Mutating a minibinder against a nucleoside deaminase

Our target is the nucleoside deaminase from Paraburkholderia sediminicola.

Here is its sequence: MTLDIATEPSQLGERDMALLRAAIALADESRRNGHHPFAAIVADEHGNVVASAGNNSMPPEGDPTQHAELVAAAKAARLLTPEALAKCTLFTSAEPCCMCAGAIYWCNIGRVVYALSEHRLLGLTGDHAENPTFSLPCREVFVRGQRHIDVVGPLLEDEAAGSHLGFWS

And here is the starting minibinder: DNEEEEEELEELLEILNTILYALPDAQAEVIKKAGGNPSEEDEEILYNIGKAIVLVIELIDDLREELHEVREASHHQ

Predicted starting complex, target first:
């Protein structure tokens, strides 16, 4: 079965935009708490929030693998069946790195909506040692998998970039 | 009992999700009306809405964990 028709372009609704803005607000809070300004929210097919997370990549409470998307996806996977997860959307303040893309794939999440592109993020962080990006887009990771994952973004980039600029300017 | 507690948690989550969706829309309206030049009062409103969003989501997270535990207890009975 190739079709997917499940591969048709997804539509963005007002609820998708609302949850993406909520992820940006969580990213602001993550920065206020001393973490990197990144956050993710997982919502079910009805738009109900299932799980959320900010960045937790620094010791002693966290470790470098605990990016917002990975943590939120793992939390959702503990709470829902794979069938329910396949109907979930992960909303994230920034384009997932390849590690987080792998986590999203293994957690069986069916759709990703992201705000700030990795390209634009790089322009904000420059060569900051704490953000050594891979240059491997999440879309390239997902197309190598055995199931379709719908990816929408970038969106609201100015709003998402504000979480980074407001504190540095 | 567990069934009554489950129903109460589900009702609270539904209310919180409803509130959650209203908050980013309010944020967007403030931004739109400011026309790219928000006053200090606009910025304070946006900050407070953002904090409200965070608090609602944090409560949803807590209640989701509690609901999961209640459901697990019911299924293991």
């Amino acid at each position: 079965m190739t079709l997917d028709i499940a591969t048709e372009p997804s539509q963005l609704g007002e609820r998708d935009m609302a949850l993406l803005r909520a992820a940006i607000a969580l990213a602001d809070e993550s920065r206020r708490n001393g973490h990197h300004p990144f956050a993710a929210i997982v919502a079910d097919e009805h738009g109900n929030v299932v799980a959320s997370a900010g960045n937790n990549s620094m010791p002693p409470e966290g470790d470098p693998t605990q990016h917002a998307e990975l943590v939120a996806a793992a939390k959702a996977a503990r709470l829902l069946t794979p069938e329910a997860l396949a109907k979930c959307t992960l909303f994230t303040s920034a384009e997932p790195c390849c590690m987080c893309a792998g986590a999203i794939y293994w957690c069986n999440i069916g759709r990703v909506v992201y705000a700030l592109s990795e390209h634009r993020l790089l322009g904000l962080t420059g060569d900051h040692a704490e953000n050594p990006t891979f240059s491997l887009p999440c879309r390239e990771v997902f197309v190598r998998g055995q199931r379709h994952i719908d990816v929408v973004g970038p969106l609201l980039e100015d709003e998402a970039a504000g979480s980074h600029l407001g504190f540095w300017s | 009992d567990n069934e009554e507690e489950e129903e109460e948690l589900e009702e609270l989550l539904e209310i919180l999700n409803t509130i959650l969706y209203a908050l980013p829309d309010a944020q967007a309206e403030v931004i739109k009306k400011a026309g790219g030049n928000p006053s200090e009062e606009d910025e304070e409103i946006l900050y407070n809405i953002g904090k409200a969003i965070v608090l609602v989501i944090e409560l949803i997270d807590d209640l989701r964990e509690e609901l999961h535990e209640v459901r697990e207890a019911s299924h293991h009975q």

Every structure and outcome that follows is a computational prediction, untested by experiment.

1. We begin with I60Y, in helix 2 of the binder, where isoleucine rests against the target's V49. The modelled interface deteriorates sharply, so the starting design remains the parent. The mutant cannot be placed on the target reliably, which leaves us no new contacts to read. Perhaps a tyrosine ring is too large for this space.

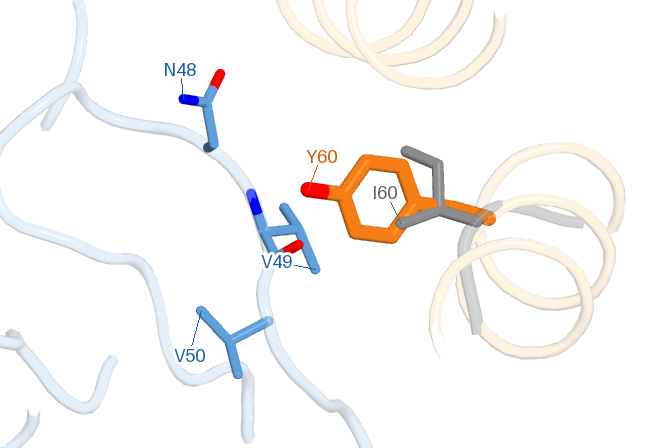
I60Y laid onto the parent's pose, with the old side chain in gray, the new one in orange, and target residues N48, V49 and V50 in blue. Each close-up shows one of several predicted models, with close polar atoms joined by dashes; the text follows the consensus of the predictions, so the two can differ.

2. One turn along, we have R64M. The arginine forms a salt bridge with target D44, hydrogen-bonds to the backbone of V49 and touches V50. Here the modelled interface improves greatly, and this mutant becomes the parent. Methionine gives up the polar bonds and lies against target V50 and L79, while binder E58 no longer sits near the like charge of target E29. A flexible nonpolar chain probably suits this hydrophobic patch, and reduced repulsion may help too.

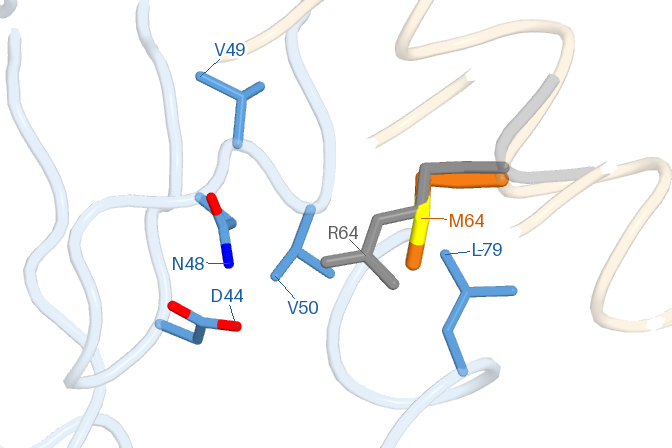
R64M among target residues D44, V49, V50 and L79.

3. Next door, E65M replaces a glutamate that pairs with the target's R78. The modelled interface is essentially unchanged, and we keep the parent. Methionine finds no lasting partner, which suggests that the salt bridge contributes little overall.

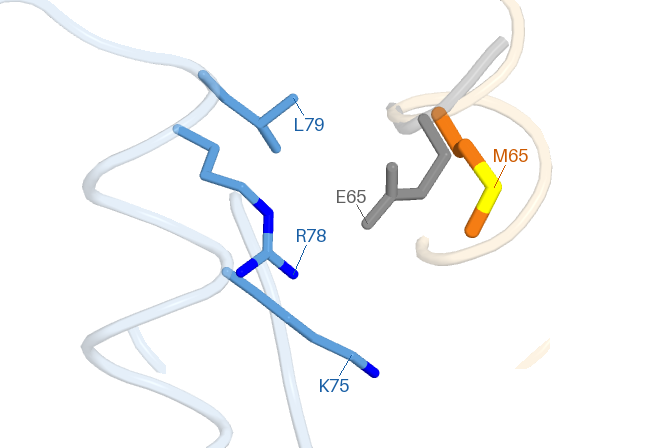
E65M beside target residues K75, R78 and L79.

4. Now consider V54S, in helix 2, where valine nestles among target A25, L26 and E29. The modelled interface holds steady, and the mutation is not carried forward. Of those partners, the smaller, polar serine retains only E29, and binder K51 loses its salt bridge to that same residue. The contacts don't explain why these losses cost so little.

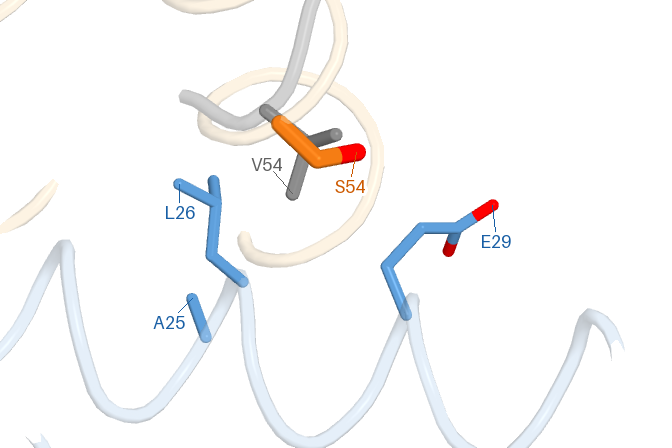
V54S with target residues A25, L26 and E29.

5. Y47F takes the hydroxyl off a helix 2 tyrosine that leans on the target's R32. We see no real change in the modelled interface, so tyrosine stays. Phenylalanine leans on R32 as well, so the ring seems sufficient for this contact.

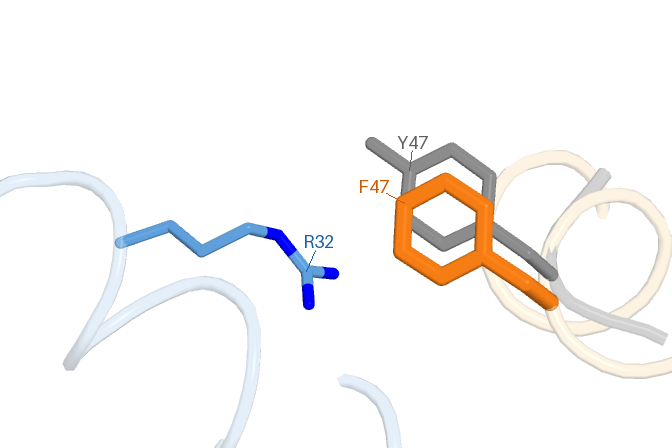
Y47F next to the target's R32.

6. Let's cross to helix 1 for Y21R. This tyrosine lies against target R15, A18, L19 and G47, and hydrogen-bonds to the G47 backbone. The modelled interface deteriorates, and the parent stands. Arginine still touches R15 and gains a hydrogen bond to target N48, but the other contacts disappear. The likely trouble is that we have traded a well-seated ring for a positive charge beside the positive R15.

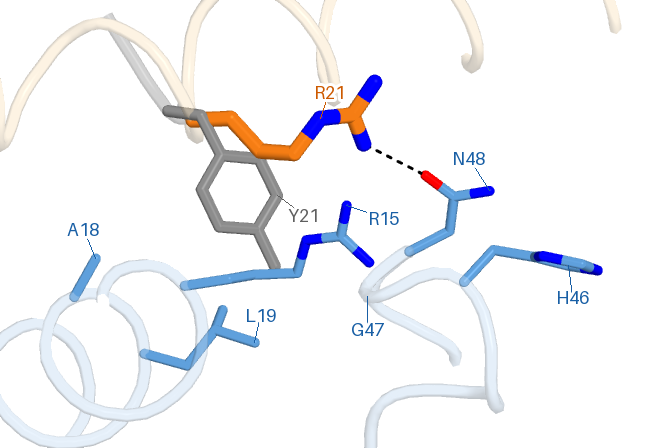
Y21R among target residues R15, A18, L19, G47 and N48.

7. Back in helix 2, K51R changes a lysine that forms a salt bridge with target E29 while sitting near the like charge of R32. The modelled interface neither improves nor deteriorates appreciably, so we keep lysine. Arginine reproduces both the attraction and the repulsion, presumably leaving a similar balance, although binder E58 comes close to target E29 again.

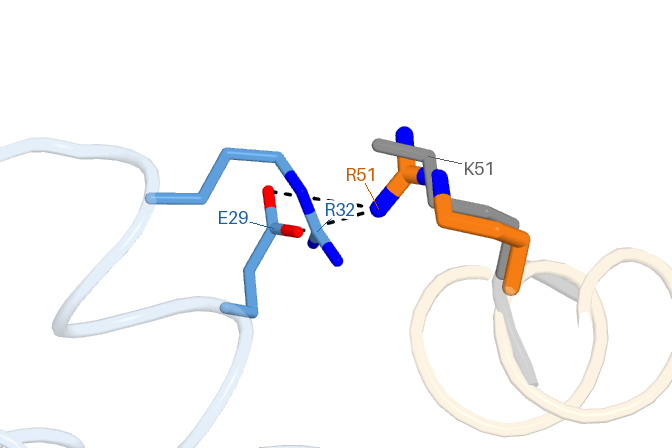
K51R with target residues E29 and R32.

8. What about D61Y? This helix 2 aspartate hydrogen-bonds to the backbone of target S52 and pairs with the charge of K75. With tyrosine there, the modelled interface deteriorates, and the mutant is set aside. The ring touches target A51, K75 and L79, but both polar bonds are gone. Apparently the added packing cannot replace what the small carboxylate provides.

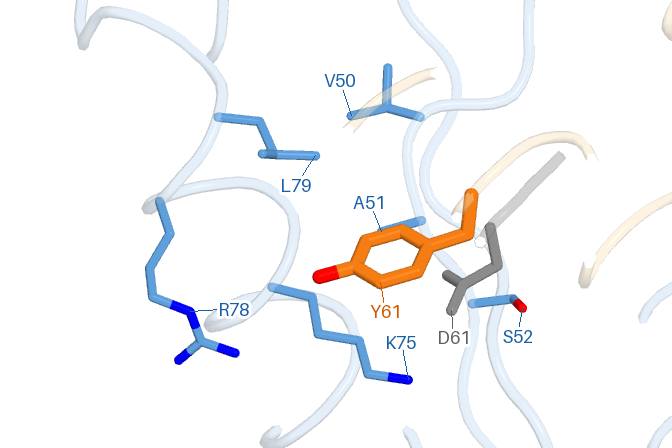
D61Y near target residues A51, S52, K75 and L79.

9. I31R takes us to a helix 1 isoleucine with no consistent contact on the target. The modelled interface improves, giving us a new parent that carries both R64M and I31R. The longer arginine reaches target E159 and forms a salt bridge. It also approaches the target's positive R21, but the attraction appears to outweigh that repulsion.

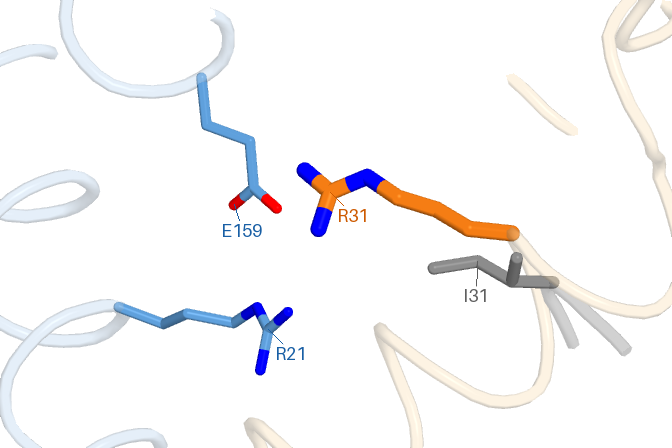
I31R with target residues R21 and E159.

10. With K51Q we return to the binder lysine that pairs with target E29 and lies near R32. This leaves the modelled interface much as it is, and the parent is retained. Glutamine hydrogen-bonds to R32 and, being neutral, loses both the salt bridge and the repulsion. Those effects may roughly cancel.

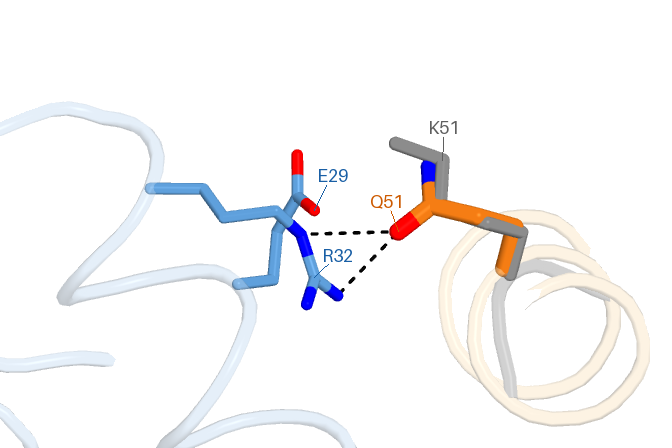
K51Q beside the target's E29 and R32.

11. In helix 1, L20R replaces a leucine that sits against the target's L19. The modelled interface deteriorates severely, so leucine stays. Arginine keeps the L19 contact, touches target V49 and hydrogen-bonds to the G47 backbone. But look at the rest of the binder: Y21 gains a hydrogen bond to the backbone of target H46 while losing A18 and L19, and I53 loses target A25. Accommodating a long, charged chain here probably disturbs the hydrophobic packing of both helices.

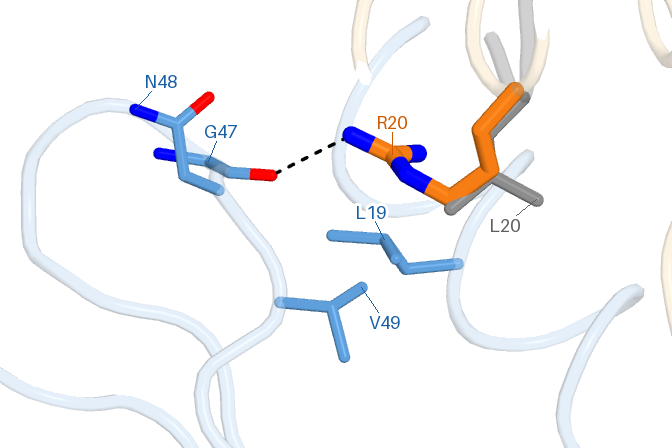
L20R among target residues L19, G47, N48 and V49.

12. Y47F comes up again, now in the parent carrying I31R, where the tyrosine still rests on target R32. Once more the modelled interface is about the same, and the mutation is not adopted. Phenylalanine preserves the contact, supporting the idea that the hydroxyl is dispensable.

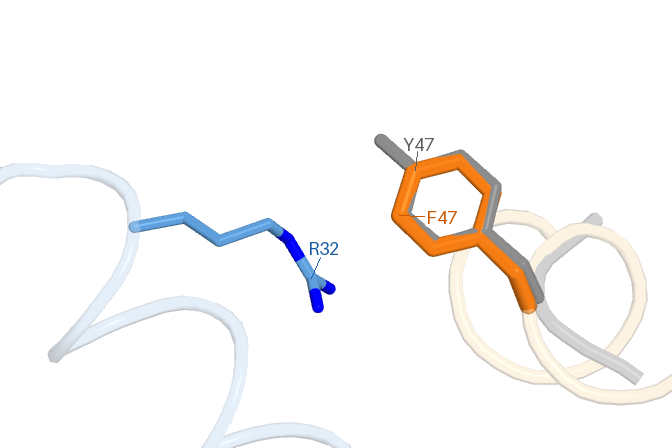
Y47F alongside target residue R32.

13. Farther along helix 2, H68Y changes a histidine that touches the target's L79. The modelled interface deteriorates, and we stay with the parent. Tyrosine contacts both R78 and L79 on the target, yet the distant salt bridge between binder K51 and target E29 is lost. The bigger ring may shift the helix. That lost bridge is unlikely to be the whole explanation, since V54S and K51Q lose it without evident cost.

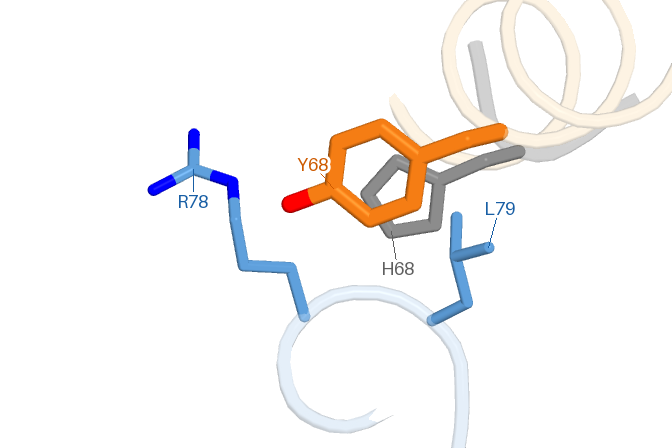
H68Y with target residues R78 and L79.

14. R31K alters the binder arginine that pairs with target E159 near R21. The modelled interface comes out about level, so arginine remains. Lysine only grazes E159, but it is also no longer close to R21. Less attraction may be offset by less repulsion, so we should be cautious about crediting the earlier gain to the salt bridge alone.

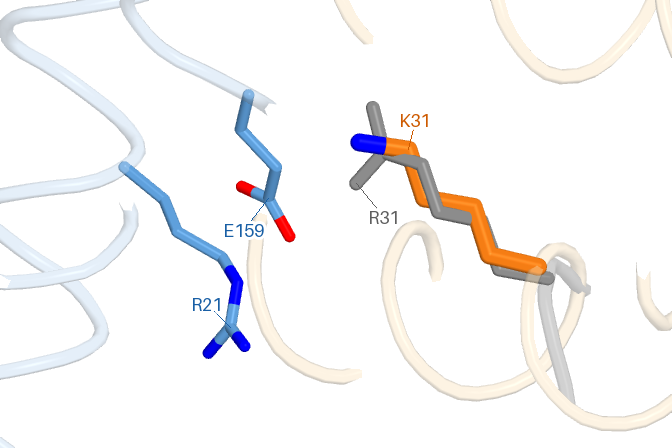
R31K near the target's R21 and E159.

15. D42Q neutralizes a helix 2 aspartate that has no persistent partner on the target. It makes no appreciable difference to the modelled interface, and the parent is kept. Glutamine finds no partner either, most likely because this position lies away from the binding surface.

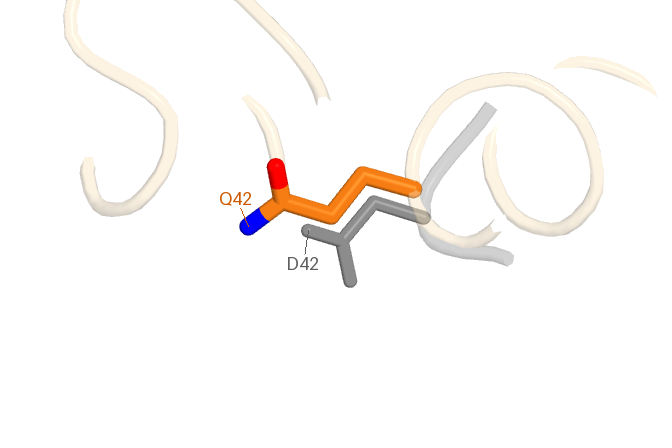
D42Q, with no target residue near enough to be drawn.

So our best design is the mutant from step 9, which carries R64M and I31R. Its modelled interface improves greatly on the starting one and is predicted with confidence.

Here is its sequence: DNEEEEEELEELLEILNTILYALPDAQAEVRKKAGGNPSEEDEEILYNIGKAIVLVIELIDDLMEELHEVREASHHQ

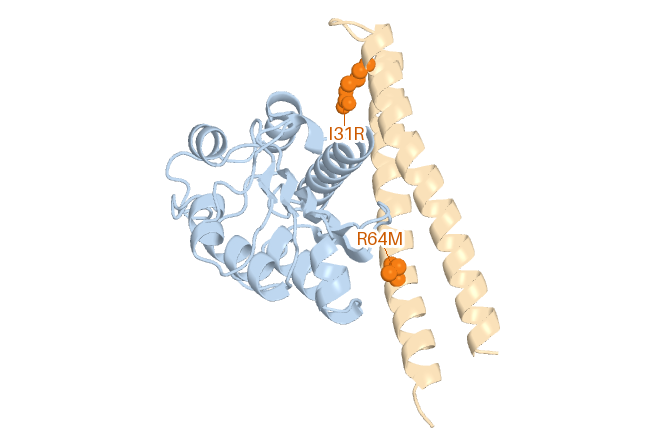
The whole final complex, with the target in pale blue, the binder in pale orange, and the side chains changed by I31R and R64M as orange spheres.

What, then, does this target want? The predictions favor a largely nonpolar face spanning both binder helices. Binder L20 and Y21 cover the region around target L19, with the tyrosine also bonding to the G47 backbone. Binder I53, V54 and I57 cover target A22, A25 and L26, although serine is tolerated at 54. Binder I60 sits on target V49, and at binder position 64, methionine against target V50 is strongly preferred to arginine.

Around that face, the predictions favor aspartate at binder position 61, facing target S52 and K75, and a long, positive side chain at 31, near target E159. Binder positions 42, 47, 51 and 65 accept the substitutions we have seen. What they advise against is arginine at binder positions 20 or 21, and tyrosine at 60, 61 or 68. Several of those mutants make new contacts and still fare worse, so judge each new contact together with what it displaces.